Target: HTH asnC-type domain-containing protein, from TACK group, with the sequence MVDDNIPENLDELDLRILKIIQLNSRIPFSDLARKLGVPEATVRYRIKRLIAKGIIRGFYTLLNPRKVGFPFSLIILADVDPDELDHAFSELKKMPEATHVFKLTGKYNIVAIFHAKDMGHVNRIDEAVRSFKGVKTAETLLVTGLIHINPELPI
Starting binder, the first running best: NKLTPEMIEILEELLSFLKSKGIDITAEEIVEYFKDPDAFAVFLDSKGLTSEEFDEALDLFIKLWEEYKNQ

Predicted structure:
């Protein structure tokens, strides 16, 4: 059984709710309750609790950046001095273009994903990141294709 | 488990809110719902609260329940 590592703080009803709503977060609570065989009030309570616990981080619409005026996607890998990492992460979180920021093991300790309006904007993002204190090296990679984006977890 | 001063503040806020909406429930009855928190949501739903009132009561109950669990 692939899912035998279910976290102890999520019960079976929580997992059933999460399975459904990560595929269709616009489902009415009445329909969700009917699918689960529980009162609608129970569904409302469980979802509020899952949000409060940070298990549901929010509800977002997945946009195609190329169709909403951000046709240039880029990935920056950076090797930053360990004592400057928290500052670099703080600066990256201030950049609205940075949609994903990850701490890494290996040669690079930061990866960030950006979406930009034009090549001038790409250059400004690149210059900004390279100017962070403690950046030793960085690689900037332009995305040439968006092949697959699926935020669904196999829970 | 014991009610901490912080939990007592939350519980009193929840009781005051519910009494202001005509719902007569004791602190002991609210604490009993810790055995089945889903049942508290069903109880509130039976009371004819607006959606906003229902959510406010649930937010207080969730806050209280999380304090209880973190002992």
């Amino acid at each position: 059984m692939v899912d035998d590592n279910i976290p102890e703080n999520l019960d079976e009803l929580d997992l059933r709710i999460l399975k459904i709503i990560q595929l269709n977060s616009r489902i009415p609570f009445s329909d969700l309750a009917r699918k689960l065989g529980v009162p609608e009030a129970t569904v409302r309570y469980r979802i509020k609790r899952l949000i409060a616990k940070g298990i549901i981080r929010g509800f977002y619409t997945l946009l195609n950046p190329r169709k909403v005026g951000f046709p240039f996607s880029l990935i920056i890998l950076a090797d930053v001095d360990p004592d400057e990492l928290d500052h670099a992460f703080s600066e990256l979180k201030k950049m609205p273009e940075a949609t994903h920021v990850f701490k890494l093991t290996g040669k690079y300790n930061i990866v960030a994903i950006f979406h930009a309006k034009d090549m001038g904007h790409v250059n400004r993002i690149d210059e900004a990141v390279r100017s962070f204190k403690g950046v030793k090296t960085a690689e900037t990679l332009l995305v040439t294709g968006l092949i697959h984006i699926n935020p669904e977890l196999p829970i | 488990n014991k009610l901490t001063p912080e939990m007592i503040e939350i519980l009193e806020e929840l009781l005051s809110f519910l009494k202001s909406k005509g719902i007569d429930i004791t602190a002991e009855e609210i604490v009993e719902y810790f055995k089945d928190p889903d049942a508290f949501a069903v109880f509130l739903d039976s009371k004819g609260l607006t959606s906003e009132e229902f959510d406010e009561a649930l937010d207080l109950f969730i806050k209280l329940w999380e304090e209880y669990k973190n002992q």

Every structure and every binding outcome below is computed, not measured; the effects are plausible, but they remain predictions.

## Candidate 1: D38E, S51Y, I62L, E66A

Imagine a version of this binder that differs from the running best only by D38E, S51Y, I62L and E66A. How would its predicted affinity for the target compare?

Result: Much lower predicted affinity than the reference, so the starting design stays the running best. On binder helix 3, D38 packs on the target's T42 and Y45 and pairs its charge with R46. On helix 4, S51 hydrogen-bonds to R44, I62 packs on Y45, K48 and R49, and E66 lies against K53. The model finds no trustworthy placement for the variant, so its new contacts can't be read. D38E even keeps the negative charge, and the contacts don't show which substitution does the harm.

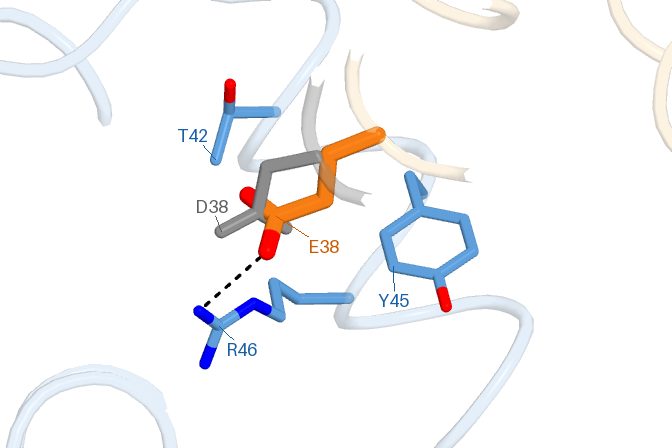
Close-up of D38E, with the old side chain in gray, the new one in orange and the target's T42, Y45 and R46 in blue. Throughout, dashed lines are the polar contacts of just the one model drawn; the description keeps to bonds found in a majority of the models.

## Candidate 2: D38I, D45R, F61L, E66D

Which direction does predicted binding move with D38I, D45R, F61L and E66D together?

Result: Sharply downward, and the running best is unchanged. Besides D38 and E66, this set touches D45, which packs on the target's A41 from helix 3, and F61, which packs on Y45 from helix 4. Again the variant has no reliable pose. One likely factor is that isoleucine at 38 can't answer the positive charge of the target's R46, though four substitutions share the blame.

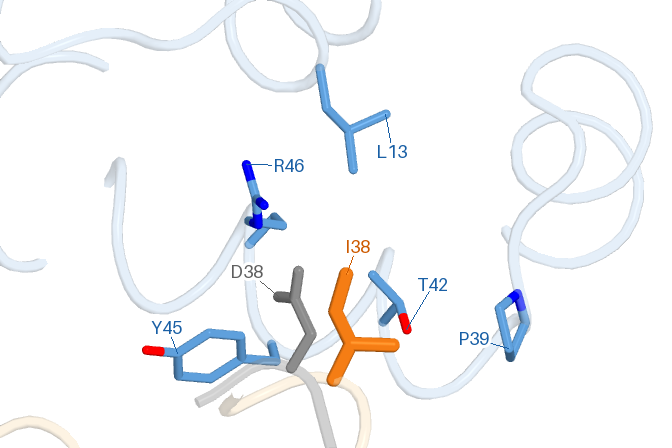
Close-up of D38I, laid onto the earlier design's pose, with the target's L13, P39, T42, Y45 and R46.

## Candidate 3: A57G, W65V

Sorry for my English, but I want to ask: after the A57G and W65V substitutions, is the predicted binding to the target going down?

Result: No, it goes up instead, and both substitutions are carried forward. Both sit on helix 4. A57 has no steady target contact before or after, and W65 only grazes the target's Y45 and R49, a touch that V65 gives up. Nearby, the binder's E66 now packs on R49 and forms a salt bridge with K53, while D38 no longer packs on Y45. Perhaps removing the bulky tryptophan lets E66 settle, but the pair was not tested separately.

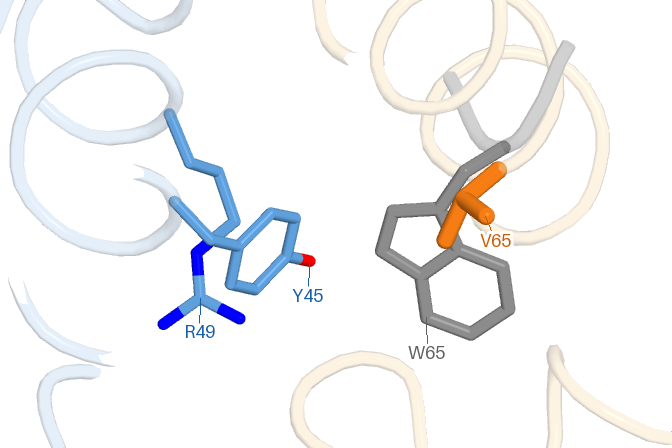
Close-up of W65V, with the target's Y45 and R49.

## Candidate 4: M7V, D45S, S51E, K69E

Could I trouble you to assess whether M7V, D45S, S51E and K69E turn this into a better or a worse binder, as predicted?

Result: A better binder by prediction, and all four substitutions are carried forward. M7, on helix 1, has no steady target contact either way. S45 keeps only a light touch on the target's A41. On helix 4, E51 replaces a hydrogen bond to R44 with a salt bridge, and E69 pairs with K53, where K69 had set its positive charge close to R49. Swapping in negative charge beside a basic surface probably helps, though the gain belongs to the set.

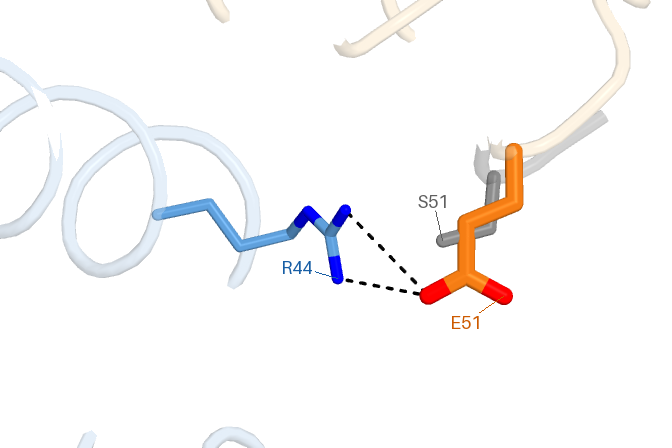
Close-up of S51E, with the target's R44.

## Candidate 5: V42L, S45P, E66Q, E69R

Imagine a version that differs from the running best only by V42L, S45P, E66Q and E69R. How would its predicted affinity compare?

Result: Much lower than the reference; the running best stands. On helix 3, L42 still packs on the target's P39 as V42 did, and P45 still brushes A41. But D38 loses its packing on T42, and the binder's A41 loses its packing on the target's A41. On helix 4, Q66 trades K53 for A52, with a hydrogen bond to its backbone, and R69 drops the salt bridge to K53. Proline tends to disrupt helices, so S45P is one suspect, but not an isolated one.

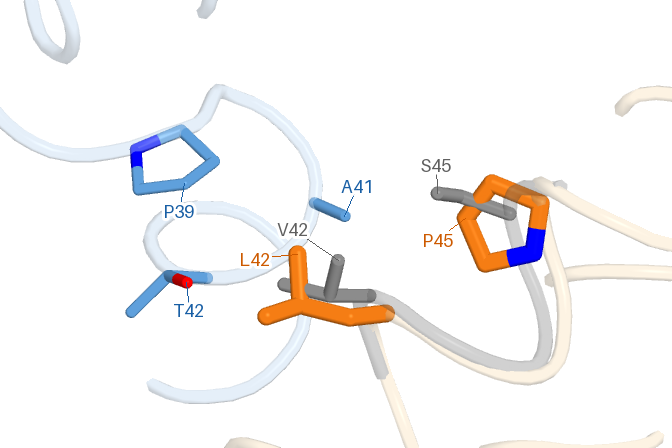
Close-up of V42L and S45P, with the target's P39, A41 and T42.

## Candidate 6: D38N, E51A, L58Y, E66D

Which direction does predicted binding move with D38N, E51A, L58Y and E66D?

Result: Steeply downward, and nothing is carried forward. In the running best, D38 and E51 pair with the target's R46 and R44, L58 packs on R44, Y45 and K48, and E66 packs on K53. The variant's placement is too uncertain to give new contacts. N38 and A51 are both uncharged, so losing two charge partners for arginines may matter.

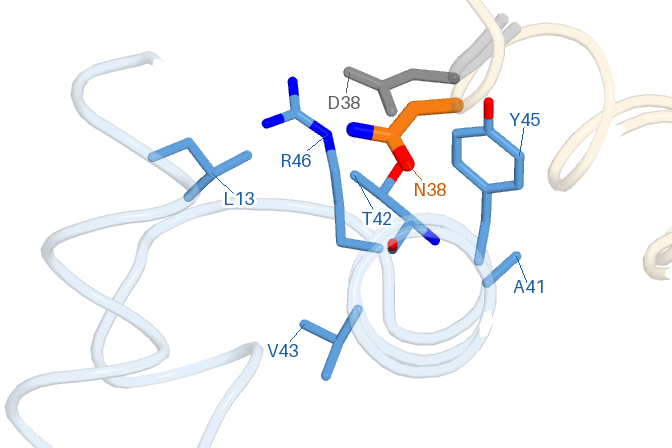
Close-up of D38N, laid onto the earlier design's pose, with the target's L13, A41, T42, V43, Y45 and R46.

## Candidate 7: D38G, A41V, F54S, L58M

Sorry for my English again: with D38G, A41V, F54S and L58M, is the predicted binding going down?

Result: Yes, it goes down, and by a lot; the running best stays. The binder's A41 packs on the target's A41 and Y45, and F54 packs on A41 and R44, next to the ground L58 covers. No dependable pose emerges for the variant. Serine is small and polar, so F54S probably strips away greasy surface, while D38G removes a charge; their shares can't be separated.

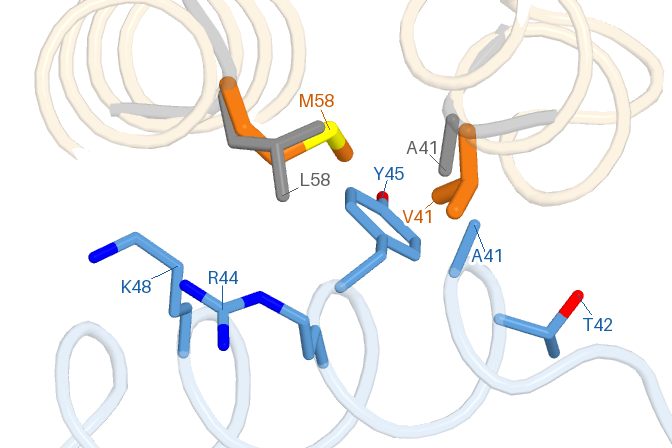
Close-up of L58M and A41V, laid onto the earlier design's pose, with the target's A41, T42, R44, Y45 and K48.

## Candidate 8: V42P, E51I, I62L, E69M

Could I trouble you to judge whether V42P, E51I, I62L and E69M make a better or a worse binder, as predicted?

Result: A far worse one by prediction, and the running best is kept. V42 packs on the target's P39, E51 and E69 form salt bridges with R44 and K53, and I62 packs on Y45, K48 and R49. The new arrangement can't be placed with confidence. Two acids facing basic residues become uncharged, a plausible cost, and a proline enters helix 3 as well.

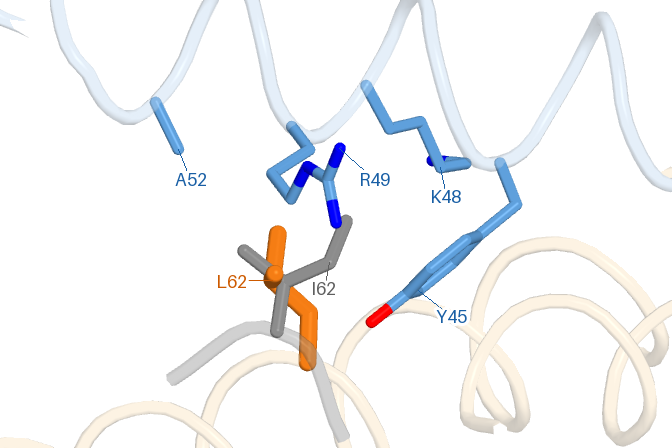
Close-up of I62L, with the target's Y45, K48, R49 and A52.

## Candidate 9: D38S, D59E, F61M, I62L

Imagine the running best changed only by D38S, D59E, F61M and I62L. How would its predicted affinity compare?

Result: Much lower than the reference, with no change to the running best. Here the contacts can be read, and many survive. S38 still packs on the target's T42 and hydrogen-bonds to R46 in place of the salt bridge. E59 keeps its salt bridge with K48, and L62 keeps its contacts and adds A52. M61, however, loses the packing on Y45 that F61 had. That lost aromatic contact may weigh heavily, along with the lost charge at 38.

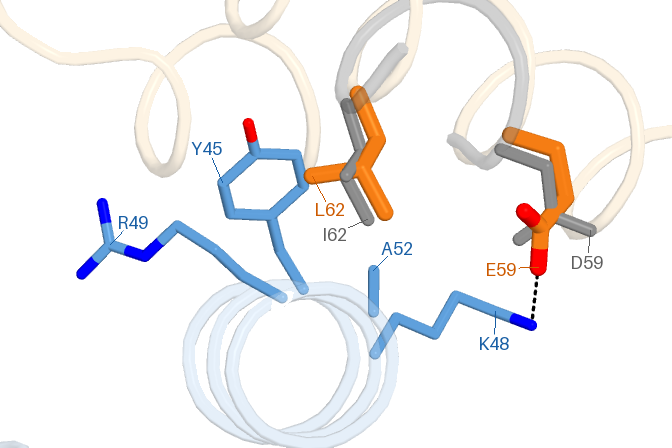
Close-up of I62L and D59E, with the target's Y45, K48, R49 and A52.

## Candidate 10: D38E, A41F, S45D, D59Q

Which direction does predicted binding move with D38E, A41F, S45D and D59Q?

Result: Far downward; the running best holds. D38 pairs with the target's R46 and D59 with K48, while the binder's A41 sits against the target's A41 and Y45. The variant yields no pose worth reading. Phenylalanine is much larger than alanine, so A41F may crowd a close contact, but the other three substitutions could contribute.

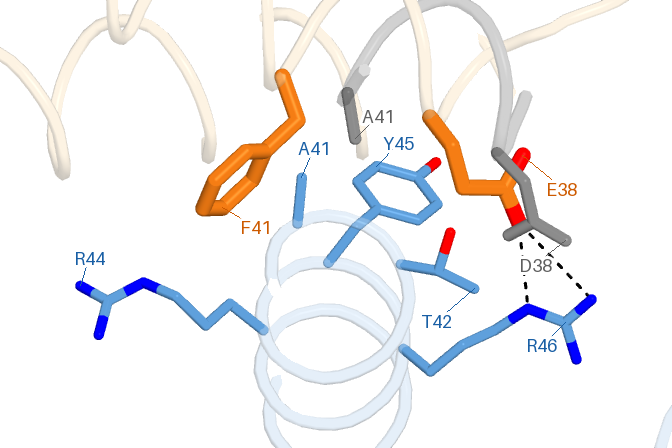
Close-up of D38E and A41F, with the target's A41, T42, R44, Y45 and R46.

## Candidate 11: E51G, F54Y, F61M, E66K

One more in plain English: after E51G, F54Y, F61M and E66K, does the predicted binding go down?

Result: Yes, it goes down strongly, and the running best remains. E51 holds the target's R44 by charge, F54 packs on A41 and R44, F61 on Y45, and E66 on K53. The model can't place the variant reliably. K66 would bring a positive charge towards the target's K53, and G51 gives up a negative one, so poorer charge matching is a reasonable guess.

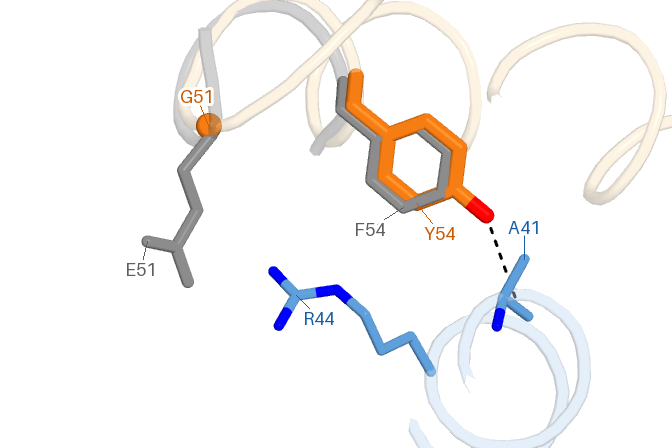
Close-up of F54Y and E51G, with the target's A41 and R44.

## Candidate 12: D38K, L58I, F61L, E66A

Could I trouble you to say whether D38K, L58I, F61L and E66A give a better or a worse binder, as predicted?

Result: A much worse binder by prediction, and none of the four is kept. D38 makes a salt bridge with the target's R46, L58 and F61 both pack on Y45, and E66 packs on K53. The variant has no believable placement. D38K puts a positive charge where a negative one met an arginine, so repulsion is a likely part of the loss.

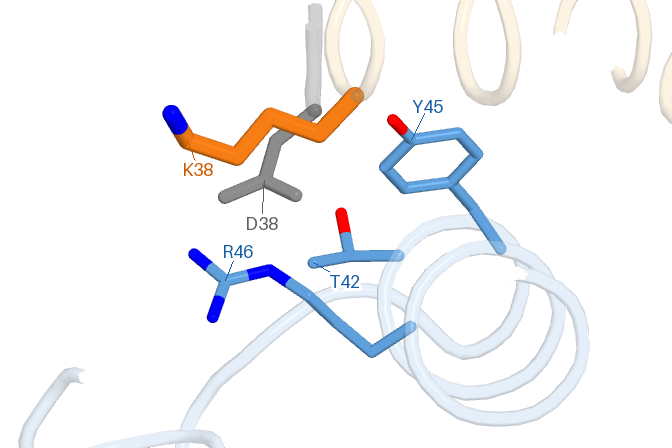
Close-up of D38K, with the target's T42, Y45 and R46.

## Candidate 13: V42A, F54L, D59E, I62V

Imagine the running best with only V42A, F54L, D59E and I62V. How would its predicted affinity compare?

Result: Much lower than the reference, so the running best stands. V62 keeps all of I62's packing on the target's Y45, K48 and R49. The others slip: A42 leaves P39 for a light touch on A41, L54 only grazes R44, and E59 loses its salt bridge with K48, though D55 gains one there. E51 also ends up near the target's E40, a like charge. Smaller side chains at 42 and 54 probably cover less greasy surface.

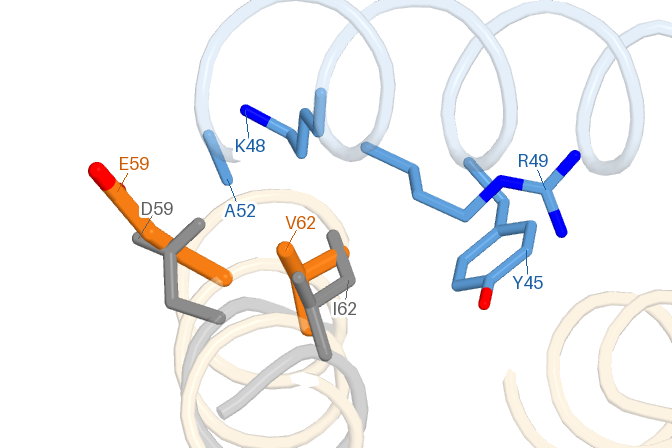
Close-up of I62V and D59E, with the target's Y45, K48, R49 and A52.

## Candidate 14: F61L, I62F

Which direction does predicted binding move with F61L and I62F?

Result: Well downward, and the running best is untouched. L61 keeps only a faint touch on the target's Y45. F62 leaves Y45 and K48, packing instead on R49, A52 and K53, and the salt bridge between E69 and K53 disappears. The shared loss of packing on Y45 may explain the fall, but the two substitutions were not tried apart.

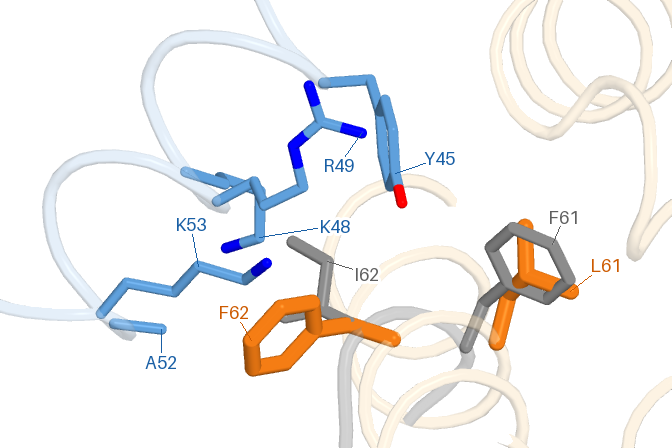
Close-up of I62F and F61L, with the target's Y45, K48, R49, A52 and K53.

## Candidate 15: N1G, I30V, I62V, E66V

Sorry to ask so simply: after N1G, I30V, I62V and E66V, is the predicted binding going down?

Result: No, it goes up, and all four substitutions are carried forward. Residue 1, in a loop, and residue 30, on helix 2, have no steady target contact before or after. V62 packs on the target's Y45, K48 and R49 just as I62 did. V66 swaps packing on K53 for light touches on R49, A52 and K53, and D55 gains a salt bridge with K48. The contacts don't single out a cause.

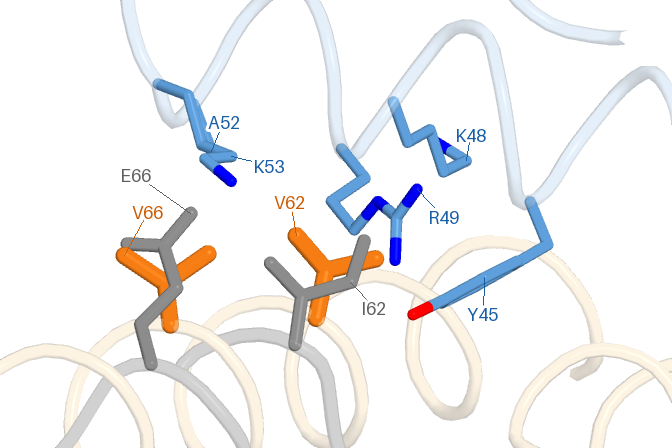
Close-up of I62V and E66V, with the target's Y45, K48, R49, A52 and K53.

## Candidate 16: P37M, D38Q, L58N, F61L

Could I trouble you to assess whether P37M, D38Q, L58N and F61L make a better or a worse binder, as predicted?

Result: A far worse binder by prediction, and the running best stays. P37, L58 and F61 all pack on the target's Y45, and D38 pairs with R46. No secure pose is available for the variant. Asparagine is polar where leucine was greasy, and glutamine lacks aspartate's charge, so both kinds of contact probably suffer.

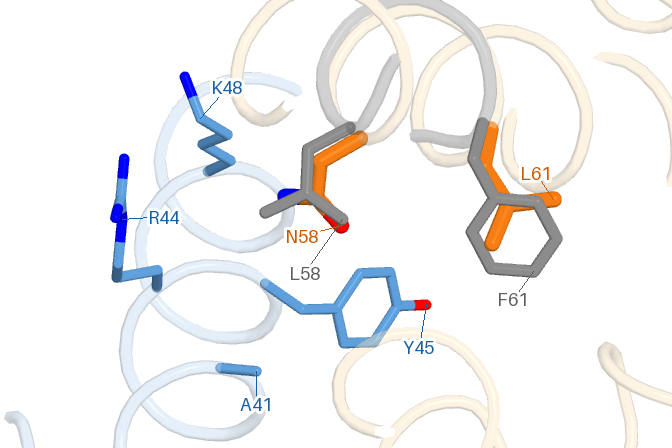
Close-up of L58N and F61L, laid onto the earlier design's pose, with the target's A41, R44, Y45 and K48.

## What this target wants from a binder

The overall best is candidate 15, predicted to bind far better than the starting design: GKLTPEVIEILEELLSFLKSKGIDITAEEVVEYFKDPDAFAVFLSSKGLTEEEFDEGLDLFVKLVVEYENQ

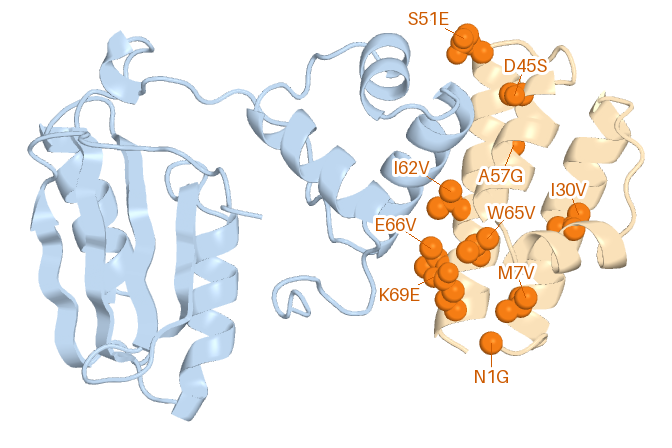
The whole final complex, with the target in pale blue, the binder in pale orange and the side chains that differ from the start as orange spheres.

The predictions favor two binder helices, 3 and 4, that combine greasy packing with negative charge. The greasy part centers on the target's Y45, with P37, A41, L58, F61 and V62 against it, while F54 covers A41 and R44 and V42 meets P39. Keep F61 aromatic: leucine and methionine appear only in losing sets. Position 62 accepts valine, but leucine and phenylalanine never appear in a winning set.

The charged part answers a basic surface: D38 faces R46, E51 faces R44, D55 faces R44 and K48, D59 faces K48, and E69 faces K53. Every replacement of D38 comes in a losing set, even glutamate, so charge alone may not be enough there. Position 66 is looser, since valine sits in the best design.

Avoid positive charge facing these lysines and arginines, proline within helix 3, and polar or shrunken side chains where greasy ones pack. Because substitutions nearly always came in groups, these are leanings for single positions, not proofs.